# Nanobody design review: bacillithiol system protein YtxJ

Target, YtxJ from Bacillaceae: MDAVVIQTREEFEQLSNQYQNFILFKHSLTCPISAEAKREFDLFCKETDTPVFILYVQKARDLSNEIAFLYSVKHESPQILIFKNNQVIWSDSHSNIKHDLITRQVEQTLK

Starting nanobody, numbered sequentially along the chain: QVQLQESGGGLVQAGGSLRLSCAASGNSSSLNNIGWYRQAPGKEREFVAAILKGGGASYADSVKGRFTISRDNAKNTVYLQMNSLKPEDTAVYYCASARLKYWGQGTQVTVSS

A model of the two together, with the target as the first chain:
């Protein structure tokens, strides 16, 4: 499944109203660790039927910071977040973002 | 249950400063993440700043460098120091808990040109 890019609060509100379960990846365009995490995220996206979204921190900084406040999750970049029923039920960051770990967490929390 | 009360709003000239307070009552040891939002007439409510329980602060780009959020856990209070105020900052300012479950009643800030 191809990840959908979001940039605005309105886009995030729409997806959070439409989907009970979804995944958001926060990507930094200028960070080598985030580039590696993006590769792992893309591998996961190829095999998932869970809705997948990406924001670019440089382009959506206010939204990225607001999400951290709304869901009580420390902001990181790169960062991956699993949402279930309007809650973040799992997150990880930096070099911990691996496609096999994401797959296991989705199976344990969403399936 | 938590109640949030804003104070410190008022009328100020452009370039001036105000300090808003958000006092929490109901459980003094549980002051959690607090965010400030603002709403100008005819506009949607917008994020301004937030401070996490651990002290990390974040700001909207439009206020970065001018506003400072801080917390005093002994007083169960969060502050928003607003410097270099502009007419565009005129709004009702609300403090809110995470997930926007609890809101204050709002305090009016008016910046005259």

Every structure and outcome here was computed, and none rests on a binding measurement.

## Trial 1: A50R

The binder's A50, in CDR2, packed against target F69. The variant was predicted to bind far less strongly than the starting design, which remained the incumbent. No reliable pose emerged, probably because a long, charged arginine could not fit where a methyl group had met the ring.

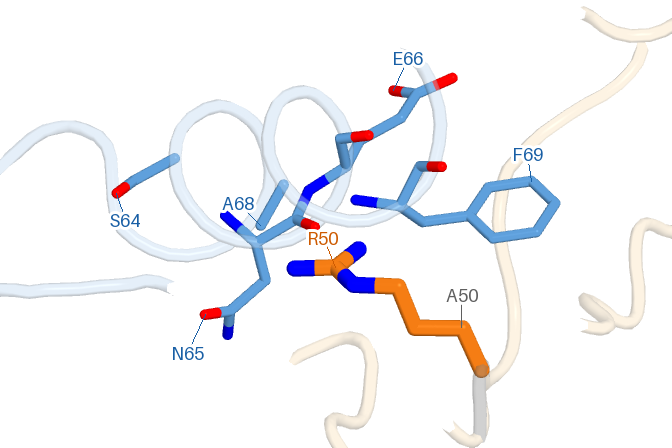
A50R overlaid on the earlier pose near N65, E66 and F69, with the old side chain gray, the new one orange and target residues blue. The close-ups each come from a single predicted structure, whose polar contacts are dashed; the text counts only contacts that most of the models share.

## Trial 2: L52F + Y59F

In CDR2, L52 grazed target K74, and Y59 grazed target D62 and N65. The predicted effect on affinity was beneficial, and this became the incumbent.

F52 packed on target A68 and F69, while F59 made a backbone hydrogen bond to target N65. Elsewhere, binder F47 reached F69 and binder R99 bonded to the backbone of target N86. An aromatic ring plausibly suited the nonpolar patch, though neither replacement was isolated.

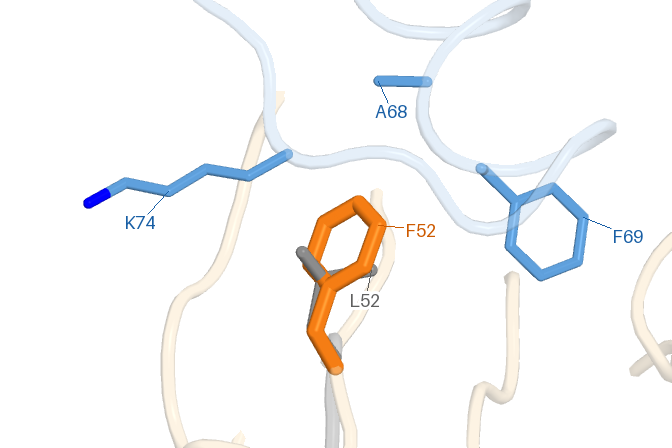
L52F beside target A68, F69 and K74.

## Trial 3: F52K + S58P

F52 lay against target A68 and F69, and S58, also in CDR2, against target N65. Modelled binding was inferior to the incumbent's, so the pair was dropped. P58 still met N65, but K52 only brushed target V73 and K74. Lost aromatic packing was a likely cost, although proline may also have strained the backbone.

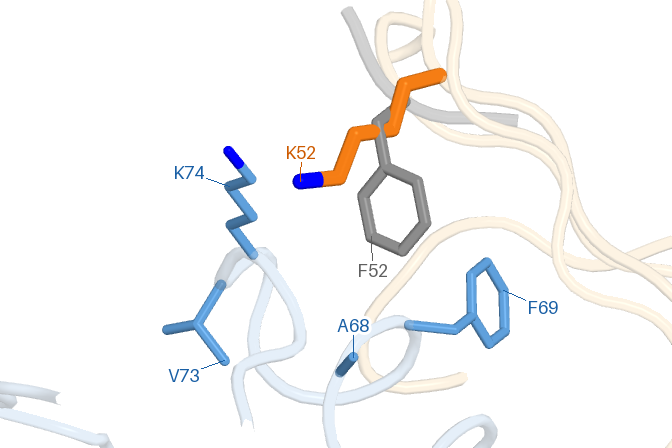
F52K with target A68, F69, V73 and K74.

## Trial 4: S58G + L100K

S58 contacted target N65, and L100 in CDR3 packed on target L70. The variant was predicted to bind less strongly and was discarded. G58 hardly reached N65, K100 found no stable partner, and R99 lost its bond to N86. Binder A98 gained packing on F69, apparently too little to compensate.

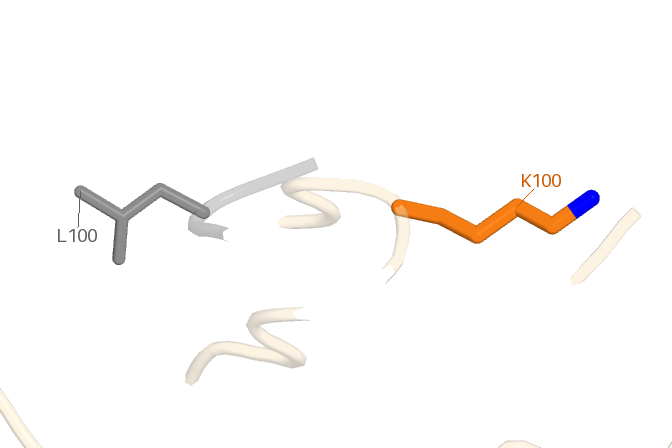
L100K, with the old binder overlaid on the new pose and no target residue near enough to draw.

## Trial 5: S58R + L100I

The same contacts, with target N65 and L70, were at stake. Essentially no effect on affinity was expected, and the incumbent stayed. R58 packed on target N65 and H75, and binder A98 met L70, but I100 made no lasting contact and the R99 bond to N86 disappeared. Gains and losses may have cancelled.

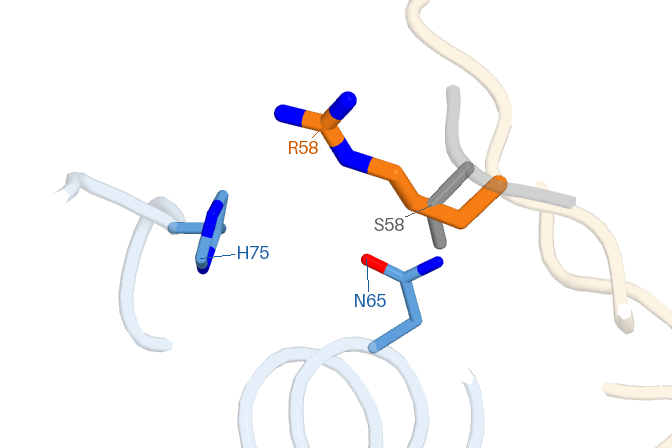
S58R beside target N65 and H75.

## Trial 6: F52V + R99G

F52 covered target A68 and F69; R99, in CDR3, hydrogen-bonded to the backbones of target L70 and N86. Against the incumbent, computed binding was inferior, and neither replacement was kept.

V52 was apparently too short to reach the patch. G99 kept the L70 bond, which needs only backbone atoms, but lost N86. Binder A98 gained F69, while binder R45 lost a backbone bond to target R9.

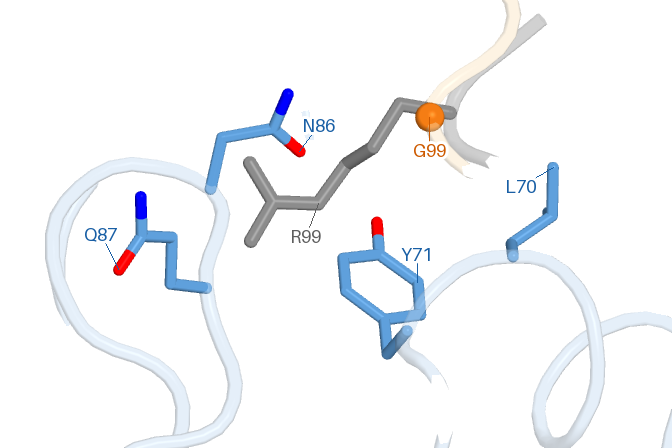
R99G near target L70, Y71, N86 and Q87.

## Trial 7: N33R + S97R

N33, in CDR1, packed on target F69 and hydrogen-bonded to target S72; S97, in CDR3, skimmed F69. The variant was predicted to bind far less strongly and was rejected. It had no dependable pose. Either arginine might have crowded F69.

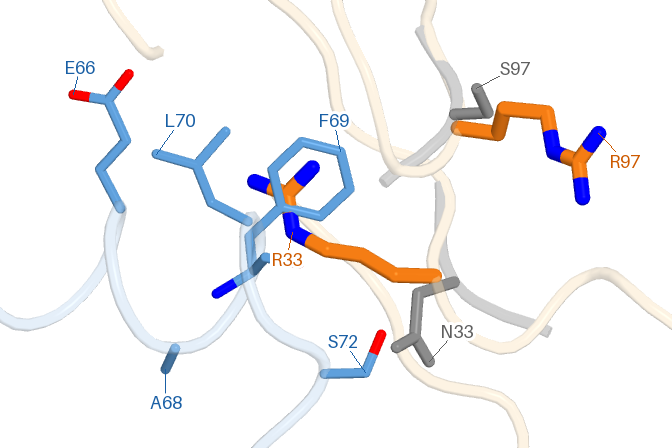
N33R + S97R overlaid on the earlier pose, around target F69, L70 and S72.

## Trial 8: G35L + F59Y

G35, in CDR1, lay just within reach of target F69, and F59 had its backbone bond to target N65. The predicted effect was strongly detrimental, leaving the incumbent in place. The complex could not be modelled with confidence. Since the starting design had accommodated Y59, added bulk at position 35 was the likelier cause.

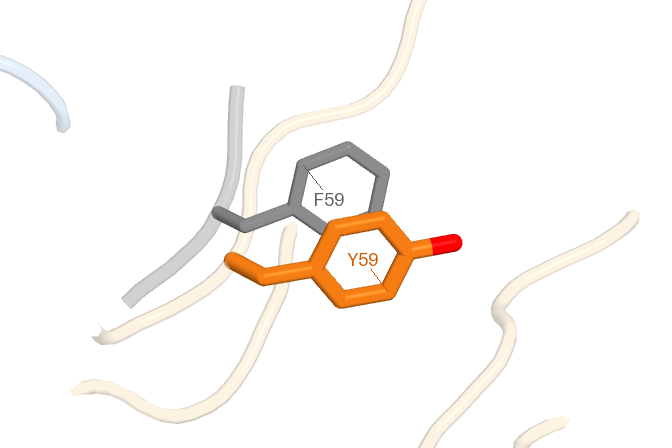
F59Y, with no target residue close enough to show.

## Trial 9: N33L

N33 touched both target F69 and S72. Modelled binding was far inferior, and the replacement was dropped. No convincing pose was found. Leucine is close to asparagine in size but has no side-chain hydrogen-bonding group, which suggested that the short polar link to S72 mattered.

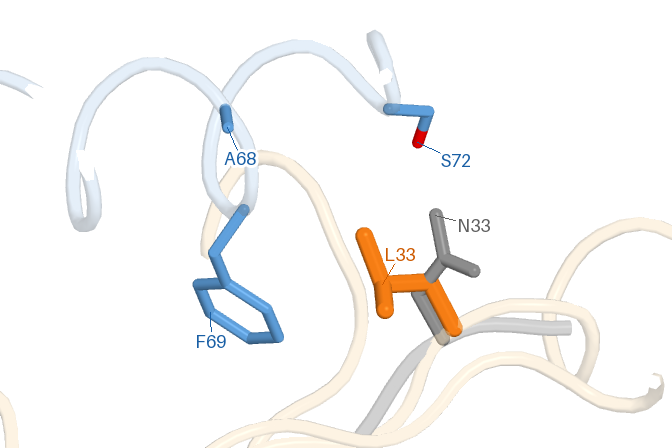
N33L near target A68, F69 and S72.

## Trial 10: F59Y + R99G

F59 bonded to target N65, and R99 to target L70 and N86. The variant was predicted to bind about as strongly as the incumbent, which was retained.

Y59 only grazed D62 and N65, G99 kept just the L70 bond, and binder A98 gained F69. The N65 and N86 bonds thus looked dispensable. By inference, position 52 was the likelier source of both the gain in trial 2 and the loss in trial 6.

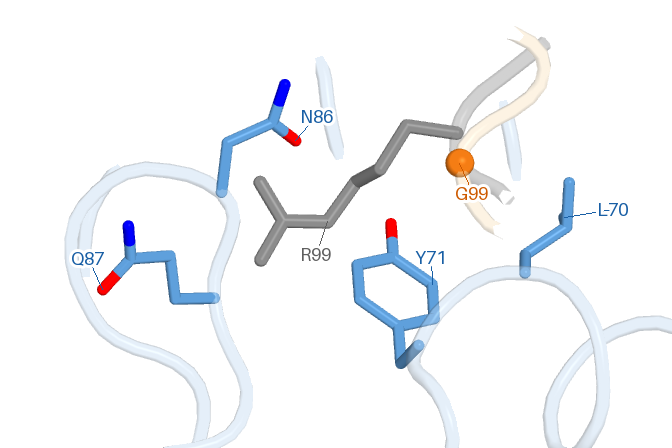
R99G beside target L70, Y71, N86 and Q87.

## Trial 11: A50R + R99D

A50 rested on target F69, while R99 linked to target L70 and N86. The expected effect on affinity was severely detrimental, and the pair was discarded. No trustworthy pose resulted. A50R had done as much alone, so this revealed little about aspartate at 99.

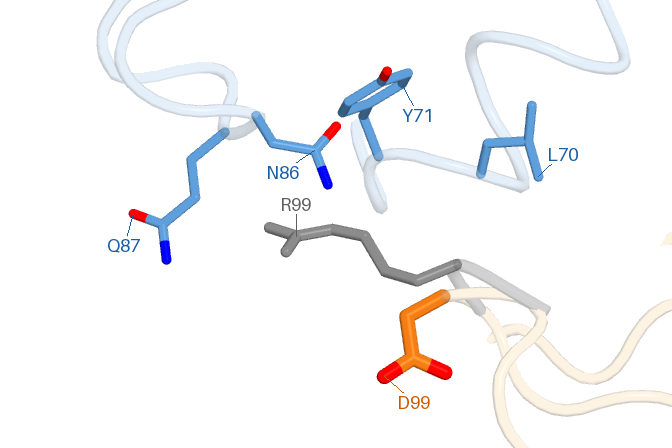
R99D overlaid on the earlier pose near target L70, Y71 and N86.

## Trial 12: L31I + S58L

L31, in CDR1, had no consistent target contact, and S58 packed on target N65. Computed binding was superior, making this the incumbent.

I31 also stayed clear of the target, L58 packed on N65, and binder F52 exchanged its F69 contact for target S72. Leucine may have covered N65 better than serine, but the contacts did not clearly explain the gain or apportion it.

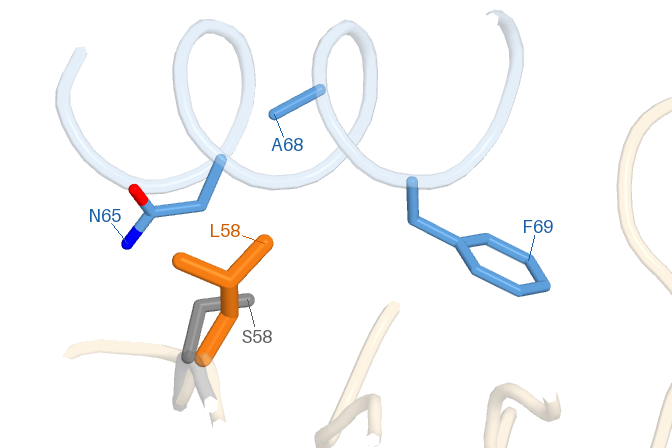
S58L with target N65, A68 and F69.

## Trial 13: N33Y + F59H

N33 engaged target F69 and S72, and F59 bonded to target N65. The variant was predicted to bind far less strongly and was set aside. Its placement on the target was unresolved. Given N33L, suspicion fell on the bulky tyrosine displacing the S72 bond, though F59H was not tested separately.

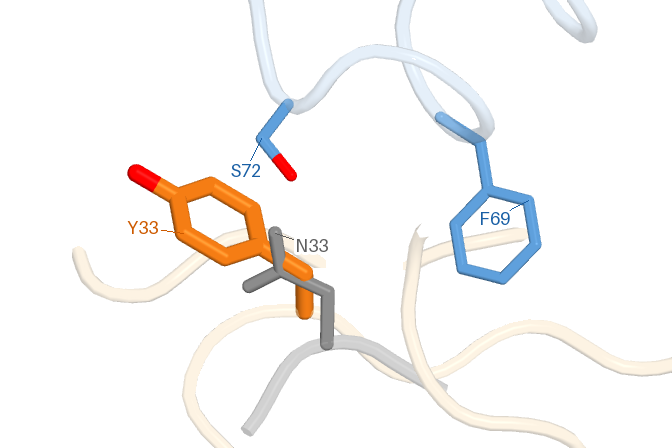
N33Y beside target F69 and S72.

## Trial 14: G56Y

G56, in CDR2, made no steady contact with the target. The predicted effect was strongly beneficial, and the variant became the incumbent.

Y56 packed on target K74 and hydrogen-bonded to the backbone of target H75. Binder F52 also regained F69 and added target V73. Tyrosine probably suited this loop because its ring can lie along lysine's hydrocarbon stem while its hydroxyl reaches a backbone partner.

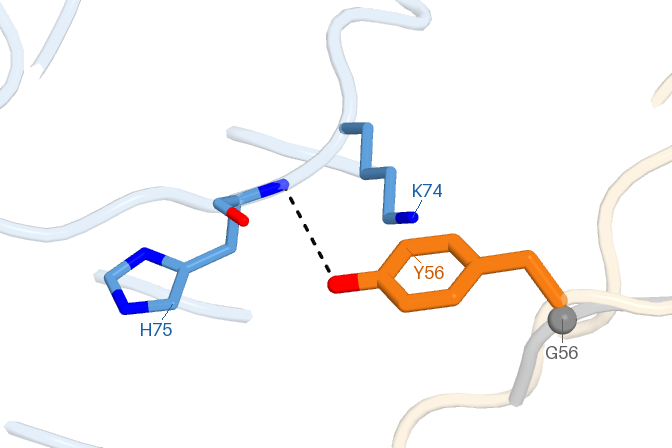
G56Y beside target K74 and H75.

## Trial 15: G35Y

G35 made only glancing contact with target F69. Against the incumbent, modelled binding was far inferior, so glycine stayed. No credible pose was obtained. Together with the G35L variant, this suggested that F69 needed the space that glycine left open.

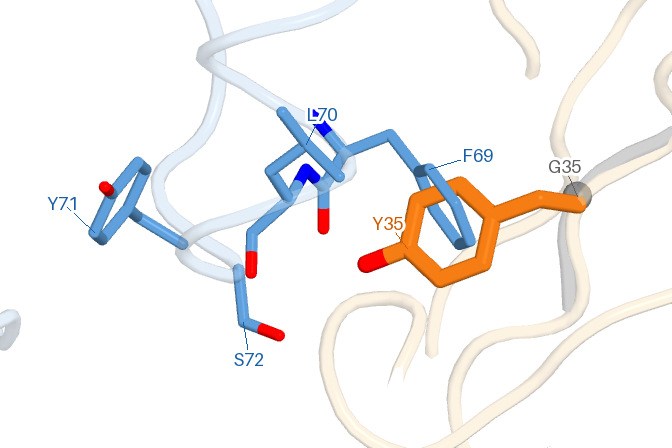
G35Y overlaid on the earlier pose near target F69, L70, Y71 and S72.

## Trial 16: F52W + F59Q

F52 packed on target A68, F69, S72 and V73, and F59 bonded to target N65. The variant was predicted to bind less strongly and was not kept. W52 held A68, F69 and S72 but traded V73 for K74, while Q59 only brushed N65. The larger ring may have fitted less well, but the two effects could not be separated.

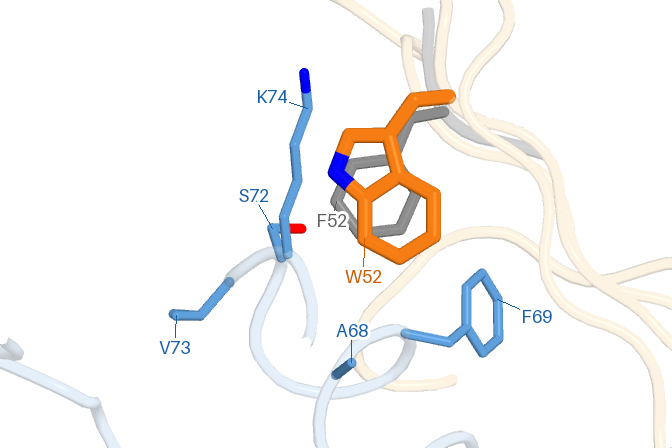
F52W among target A68, F69, S72, V73 and K74.

## The final design

The best design came from trial 14 and carried L31I + L52F + G56Y + S58L + Y59F. It had a confidently modelled interface and was predicted to bind far more strongly than the start.

Final sequence: QVQLQESGGGLVQAGGSLRLSCAASGNSSSINNIGWYRQAPGKEREFVAAIFKGGYALFADSVKGRFTISRDNAKNTVYLQMNSLKPEDTAVYYCASARLKYWGQGTQVTVSS

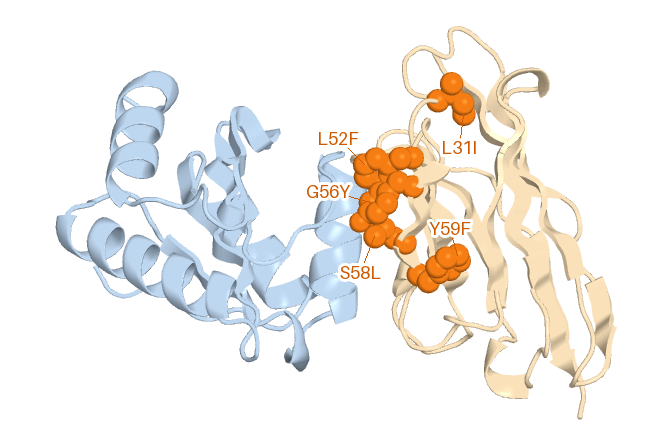
The final complex, with the target pale blue, the binder pale orange and side chains that differ from the start as orange spheres.

## What this target wants

The predictions favored a close fit around the target's helical F69, provided by binder N33, Y37, F47, A50 and F52. They favored glycine at 35, alanine at 50 and asparagine at 33, with its hydrogen bond to target S72. Every variant that changed one of these three lost its pose, so bulk or charge there is best avoided.

Larger side chains were favored toward the target's S72–H75 loop. Tyrosine at binder position 56 gave the clearest predicted gain. Phenylalanine at 52 fared better than lysine, valine or tryptophan, though always in paired comparisons. Leucine at 58, against target N65, accompanied a gain, whereas glycine and proline accompanied losses.

Binder Y37 and F47 on target E66 were never varied. At target L70, binder position 100 held contact as leucine but not as lysine or isoleucine, while position 99 bonded through its backbone and appeared to tolerate losing its side chain.